The binder covers a mostly helical face of the target, a hemerythrin-like domain-containing protein from unclassified Candidatus Riflebacteria. Leucines and isoleucines share this surface with charged glutamates and lysines, and the 86-residue minibinder lays two helices across it.

Target sequence: MKVVENNYVLALSKEHKLILETLGELDSILKLSASDEMISQLKNIIEPFLAKLIRHQEFEEEVIFKSALEAMPSERIISIVLRLQKDHGVFLTSIEAILSNILYLTESDNLRQSVKMGLSHILNLIKKHSIIEVKELFPLITSNSRCRQLIEQYAKRHTN

Starting binder: LKELIETLERQFDNNMDLYNKVAGILKNNPDLKEEFLEFLIFSASPRVKRLKKKAANDPEAAAKLEKLAAKIAALEKEYAEVVASR

Predicted complex (target, then binder):
Amino acid sequence: MKVVENNYVLALSKEHKLILETLGELDSILKLSASDEMISQLKNIIEPFLAKLIRHQEFEEEVIFKSALEAMPSERIISIVLRLQKDHGVFLTSIEAILSNILYLTESDNLRQSVKMGLSHILNLIKKHSIIEVKELFPLITSNSRCRQLIEQYAKRHTN
Amino acid sequence: LKELIETLERQFDNNMDLYNKVAGILKNNPDLKEEFLEFLIFSASPRVKRLKKKAANDPEAAAKLEKLAAKIAALEKEYAEVVASR
Repeated sequence: MKVVENNYVLALSKEHKLILETLGELDSILKLSASDEMISQLKNIIEPFLAKLIRHQEFEEEVIFKSALEAMPSERIISIVLRLQKDHGVFLTSIEAILSNILYLTESDNLRQSVKMGLSHILNLIKKHSIIEVKELFPLITSNSRCRQLIEQYAKRHTN
Repeated sequence: LKELIETLERQFDNNMDLYNKVAGILKNNPDLKEEFLEFLIFSASPRVKRLKKKAANDPEAAAKLEKLAAKIAALEKEYAEVVASR
């Protein structure tokens, strides 16, 4: 039997890195000349990315945050979880706004610039969000055996 | 439409379960309670409103959404009470 040393925290950290890389790819495509090819490239990346982001956030909300609040109910944990839950809503709304504006990027330089600025803003927000998870939440989770037990329980139900 | 409503119900019920589990802590911190109630309301209310329009001709779906709307209205009342008490 191979030793499975990876925990859900390590897997989530890898997913954060992939999320940031995908957003960087979108930023690079937005620097190209406005064209139907640019729009097609953006859409082909954004739609699968949104699905992955939703799944990533649902796992965090239904498994990680839930376990932390059950195992370690405190004002600090509540505040951290609420901050992280609110961030998830902002990320989804922002990506959906970009997707809804994609078809008009060839028609308005102002809209295209606004989308570029919005993407840069989301990149910064996701970096800060990931730092809070890694530096503040995940260490608390890994140090609490009740929380680790709940994560295992809920993770199995989530994948079903 | 049915899957969207069931997903919303599940998400809302999960968030309410969390709220109830920490209710003892929140009663002694009205700022945090206000913040939690605000989150509960905004995470669900706009989606309920949009889905009601799509469910206009589906009585079963409309009934599920009315139940959610009633739960949200109760949270809005609780939110107003917390704000008024500050």

Every structure and outcome here is computed rather than measured, so a change in binding reflects how a prediction rates the interface.

## Trial 1: Glu38→Arg

Problem: Does Glu38→Arg, in the binder's second helix, raise predicted binding?

Solution: It doesn't; predicted binding is about flat. Glu38 only grazes the target's Lys86, and arginine finds no lasting partner. Although binder Asn14 loses its hydrogen bond to target Lys66, reversing this peripheral charge seems to matter little. The starting design stays.

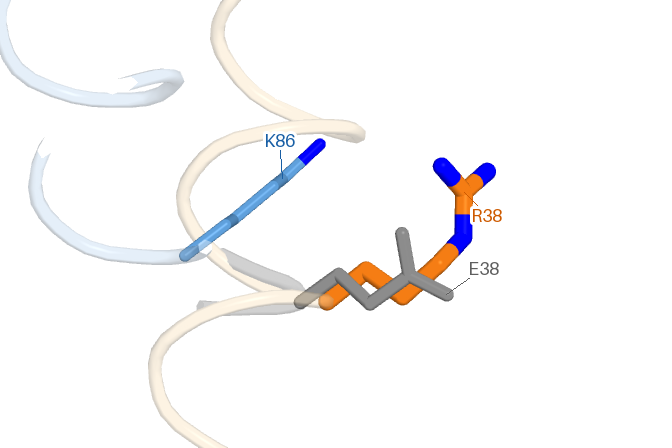
Glu38→Arg beside target Lys86, with the old side chain in gray, the new one in orange and target residues in blue. The close-ups each come from a single predicted structure, whose polar contacts are dashed; some don't hold up in repeat predictions, and the text doesn't count them.

## Trial 2: Lys21→Leu

Problem: Is modelled binding tighter or looser after Lys21→Leu, in the first helix?

Solution: Tighter. Lysine lies against the target's Glu70, whereas leucine just brushes Lys66, so local contacts hardly explain the gain. Farther away, binder Glu3 now meets target Ile54, and binder Leu4 reaches Leu92 and Glu96. The helix may be seating better at its beginning, despite losing the bond from Asn14 to target Lys66. Leu21 is carried forward.

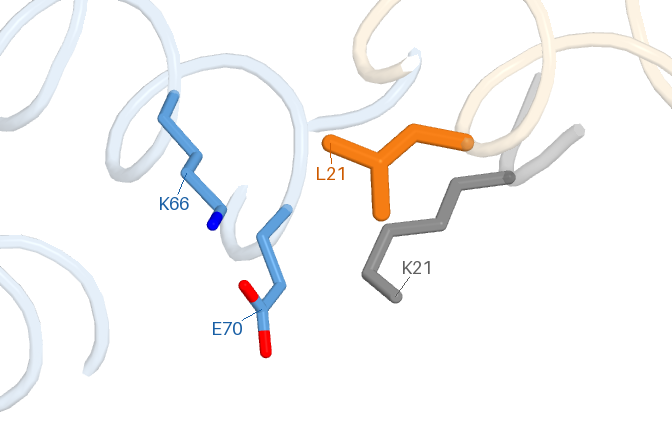
Lys21→Leu with target Lys66 and Glu70.

## Trial 3: Asn28→Ile

Problem: With Asn28→Ile, at the end of the first helix, predicted binding about equals that of the best design so far. True or false?

Solution: False; it is predicted to be far worse. Asparagine lightly touches the target's Glu75, and isoleucine holds no contact. Binder Thr7 and Leu8 also leave target Leu92, and binder Gln11 loses its hydrogen bond to Glu61. The local contacts don't explain these distant losses.

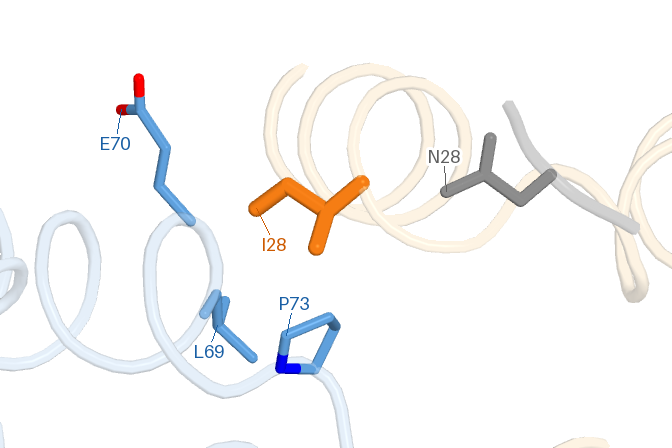
Asn28→Ile near target Leu69, Glu70 and Pro73, with the old binder overlaid on the new pose.

## Trial 4: Glu3→Phe

Problem: How does the Glu3→Phe variant compare with the best design so far in predicted affinity?

Solution: It falls far short. Glu3, near the binder's N-terminus, rests against the target's Ile54. Phenylalanine might seem a natural partner for isoleucine, but it makes no stable contact and the binder moves. Binder Leu4 leaves target Leu92 and Glu96, and Thr7 loses its hydrogen bond to target Glu58.

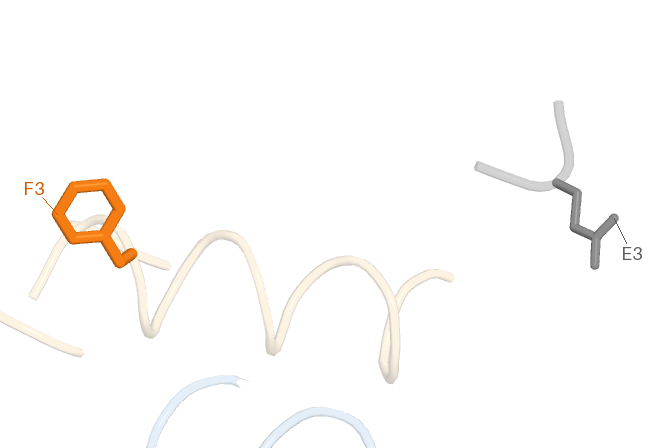
Glu3→Phe, with the old binder overlaid on the new pose and no target residue near enough to draw.

## Trial 5: Leu21→Phe

Problem: Which is predicted to bind more tightly, the Leu21→Phe variant or the best design so far?

Solution: The best design so far. The ring reaches the target's Leu69 and Glu70, where leucine only skims Lys66. However, binder Leu18 loses Lys66 and Thr7 loses target Leu92. The extra bulk may buy local contact at the expense of the whole helix's fit.

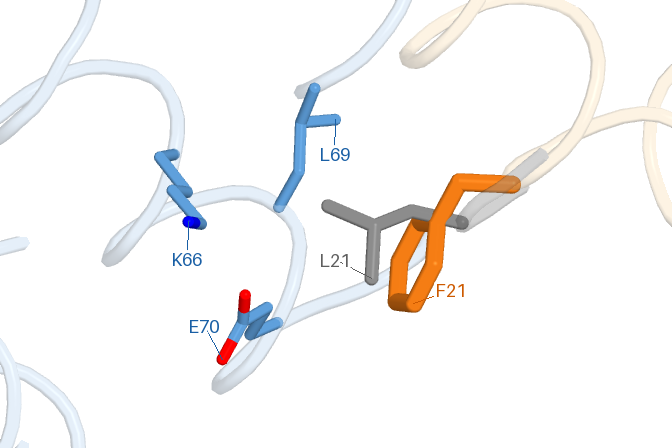
Leu21→Phe with target Lys66, Leu69 and Glu70.

## Trial 6: Gln11→Glu

Problem: How is computed binding affected by Gln11→Glu, in the first helix?

Solution: Negatively. Glutamine hydrogen-bonds to the target's Glu61, while glutamate has a similar shape but no amide to donate that bond, and is probably repelled. It keeps no contact, and binder Glu3 and Leu4 come away from the target too. A new salt bridge from binder Asp17 to target Lys66 does not make up for this.

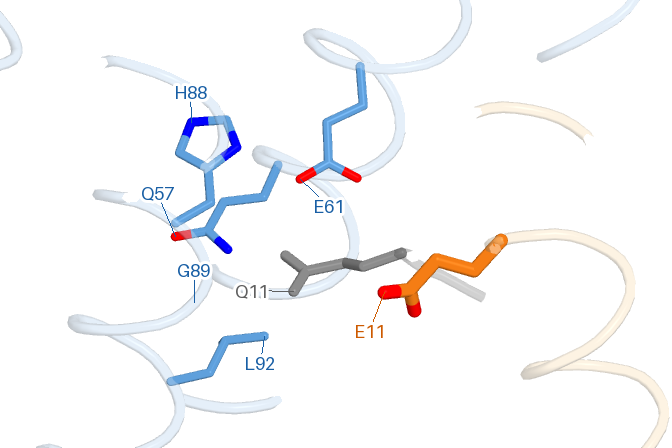
Gln11→Glu among target Gln57, Glu61, His88, Gly89 and Leu92.

## Trial 7: Thr7→Leu

Problem: Does Thr7→Leu, early in the first helix, strengthen predicted binding?

Solution: It doesn't; the prediction stays about level. Threonine touches the target's Ile54, Glu58 and Leu92 and hydrogen-bonds to Glu58. Leucine keeps those neighbours but cannot make the bond, which suggests that the bond is dispensable or that added nonpolar surface offsets it. Thr7 stays for now.

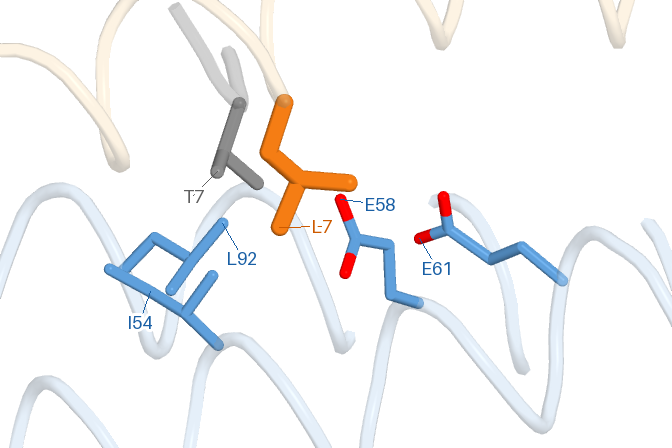
Thr7→Leu with target Ile54, Glu58, Glu61 and Leu92.

## Trial 8: Thr7→Ala

Problem: Should we expect tighter or looser binding after Thr7→Ala?

Solution: Tighter, in the model. Of threonine's partners on the target, alanine keeps only Ile54. Yet along the helix, binder Arg10 gains target Glu58, Asn14 gains Glu61 and Leu18 gains Phe65, while Glu3 gives up Ile54 and Gln11 its bond to Glu61. A small, helix-friendly residue plausibly lets the helix settle in a way that threonine and leucine do not. Ala7 joins Leu21 in the best design so far.

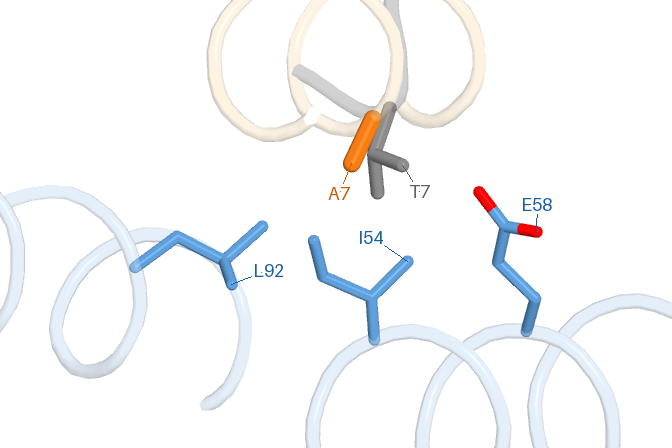
Thr7→Ala with target Ile54, Glu58 and Leu92.

## Trial 9: Gln11→Tyr

Problem: The Gln11→Tyr variant and the best design so far have about equal predicted binding. True or false?

Solution: False; the variant is predicted to bind worse. Gln11 now hydrogen-bonds to the backbone of the target's Gln85. Tyrosine keeps that bond and also touches Gly89, and binder Arg47 gains a salt bridge to Glu96. But binder Leu4 loses target Leu50, and both Leu4 and Leu8 lose Leu92, perhaps because the ring props the helix away.

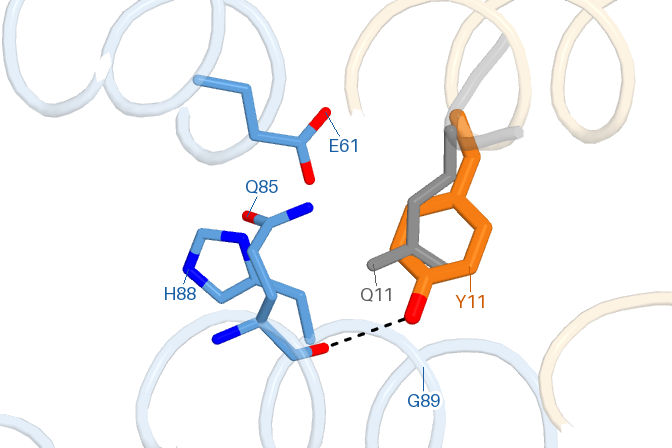
Gln11→Tyr with target Glu61, Gln85, His88 and Gly89.

## Trial 10: Leu32→His

Problem: How does Leu32→His, in the second helix, measure up to the best design so far in modelled affinity?

Solution: It falls a long way below. Leucine nestles against the target's Glu75, Ile78 and Ser79, while histidine retains only Glu75. Binder Phe36 loses Ile78 as well. A polar ring seems poorly suited to the hydrophobic cluster around that isoleucine.

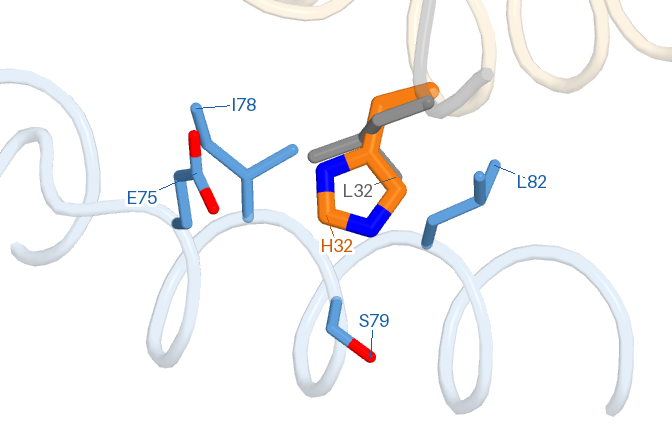
Leu32→His with target Glu75, Ile78, Ser79 and Leu82.

## Trial 11: Glu35→Met

Problem: Between the Glu35→Met variant and the best design so far, which has the tighter predicted binding?

Solution: Neither; they look equivalent. From the second helix, glutamate leans on the target's Leu82 and forms a salt bridge with Lys86. Methionine keeps only Leu82, while binder Gln11 regains its bond to target Glu61. The salt bridge appears replaceable, but Glu35 stays.

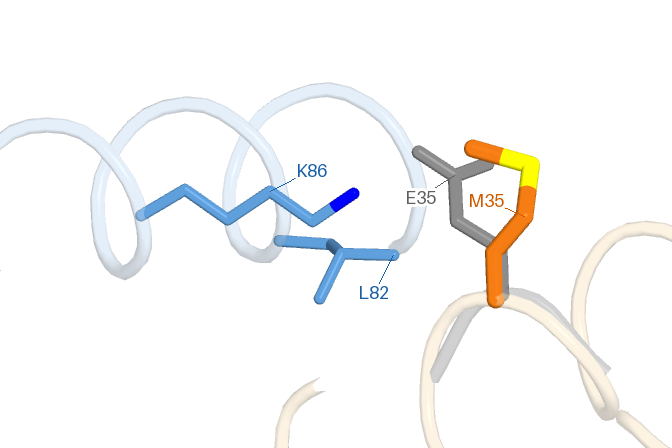
Glu35→Met with target Leu82 and Lys86.

## Trial 12: Leu26→Met

Problem: What does Leu26→Met, late in the first helix, do to predicted binding?

Solution: Very little. Both side chains lie against the target's Ile78, and binder Gln11 again picks up target Glu61. Methionine is nonpolar and close to leucine in size, so it probably does the same job. Leu26 is kept.

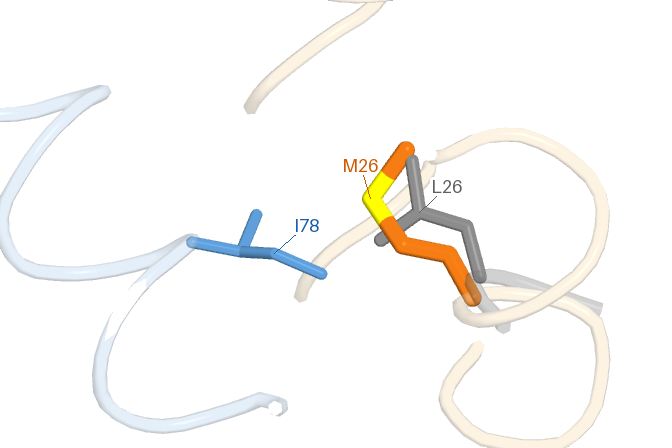
Leu26→Met beside target Ile78.

## Trial 13: Leu18→Ile

Problem: Does Leu18→Ile, midway along the first helix, improve predicted binding?

Solution: It doesn't; it lowers it sharply. Leucine spans the target's Phe65, Lys66, Leu69 and Gln85, but isoleucine reaches only Lys66, and binder Leu4 loses its hold on the target. New polar contacts from binder Asn14 and Asp17 fail to compensate. Isoleucine branches closer to the backbone, so shape is the likely problem.

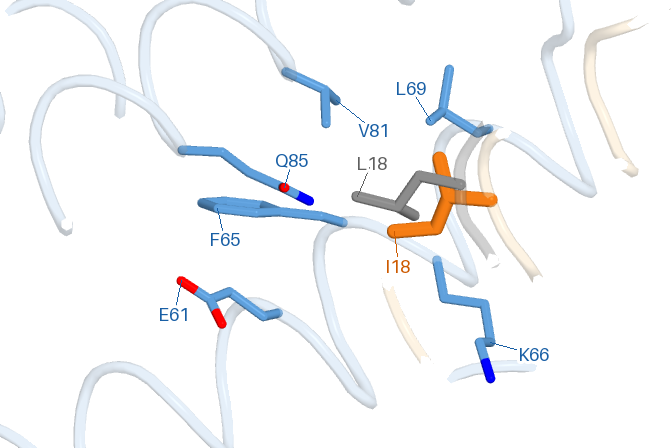
Leu18→Ile among target Glu61, Phe65, Lys66, Leu69, Val81 and Gln85.

## Trial 14: Asn14→Pro

Problem: Is computed binding tighter or looser with Asn14→Pro, inside the first helix?

Solution: Much looser. Asparagine sits against the target's Glu61 and hydrogen-bonds to it, whereas proline maintains no contact. The binder repositions, with Leu4 leaving target Leu92 and Glu96, and Leu8 leaving Thr93. Proline lacks the backbone NH that a helix relies on, so it may distort the helix as well.

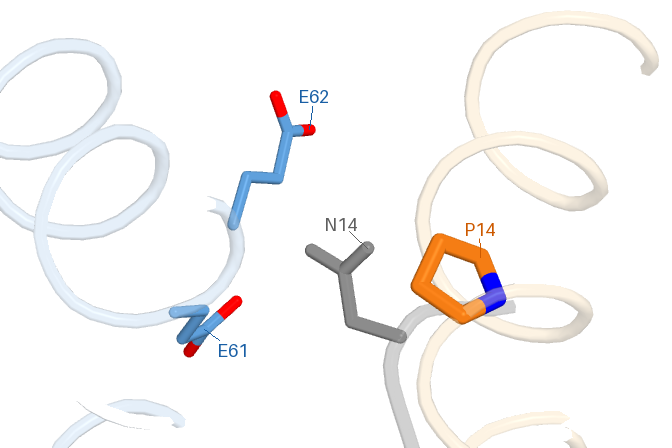
Asn14→Pro with target Glu61 and Glu62.

## Trial 15: Asn29→Tyr

Problem: Asn29→Tyr, in the loop between the first two helices, leaves predicted binding about the same. True or false?

Solution: False; predicted binding is weaker. Tyrosine still touches the target's Glu75 but lacks asparagine's hydrogen bond to it. Distant binder Leu4 also loses target Leu50, Leu92 and Glu96. The small amide may help fix the binder's alignment.

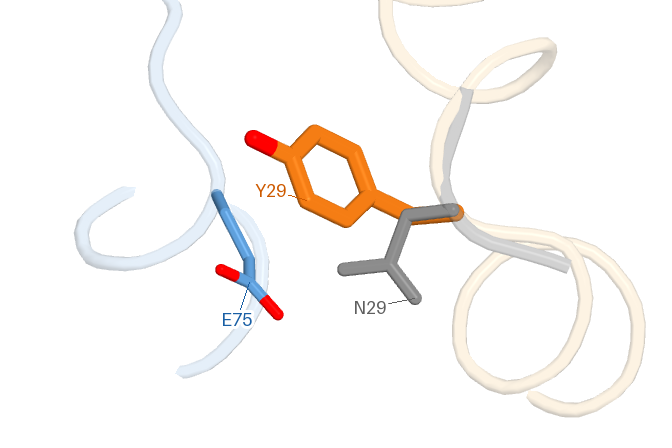
Asn29→Tyr beside target Glu75.

## What this target wants

The best design overall comes from trial 8 and carries Lys21→Leu and Thr7→Ala. It is predicted to bind far better than the start, with a confidently modelled interface.

Final binder: LKELIEALERQFDNNMDLYNLVAGILKNNPDLKEEFLEFLIFSASPRVKRLKKKAANDPEAAAKLEKLAAKIAALEKEYAEVVASR

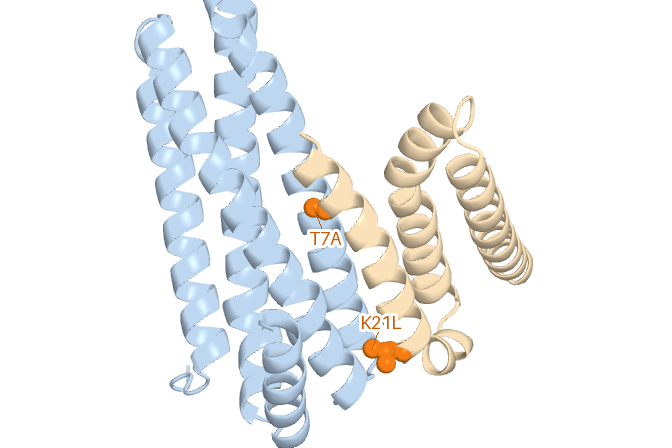
The final complex, with the target in pale blue, the binder in pale orange and the side chains that differ from the start as orange spheres.

The predictions favor nonpolar contact along the length of the site. Binder Leu4 and Leu8 cover the area around target Leu92, and many weaker variants lose contact there. In the middle, binder Leu18 fits against target Phe65 and Leu69. At the far end, binder Val22, Ile25, Leu26, Leu32 and Phe36 surround target Ile78, while Phe36 and Phe39 meet Leu82.

Side-chain size matters too. On the binder, the predictions prefer alanine at 7 and leucine at 18, 21 and 32, and accept methionine at 26 or 35. They favor keeping the neutral amides of Gln11, Asn14 and Asn29, which hydrogen-bond to the target's Gln85 backbone, Glu61 and Glu75, respectively.

They disfavor aromatic rings at binder positions 3, 11, 21, 29 and 32, negative charge at 11, proline at 14, and isoleucine at 18 or 28. Above all, they favor side chains that let the whole first helix stay seated, even when that means less contact at the changed position.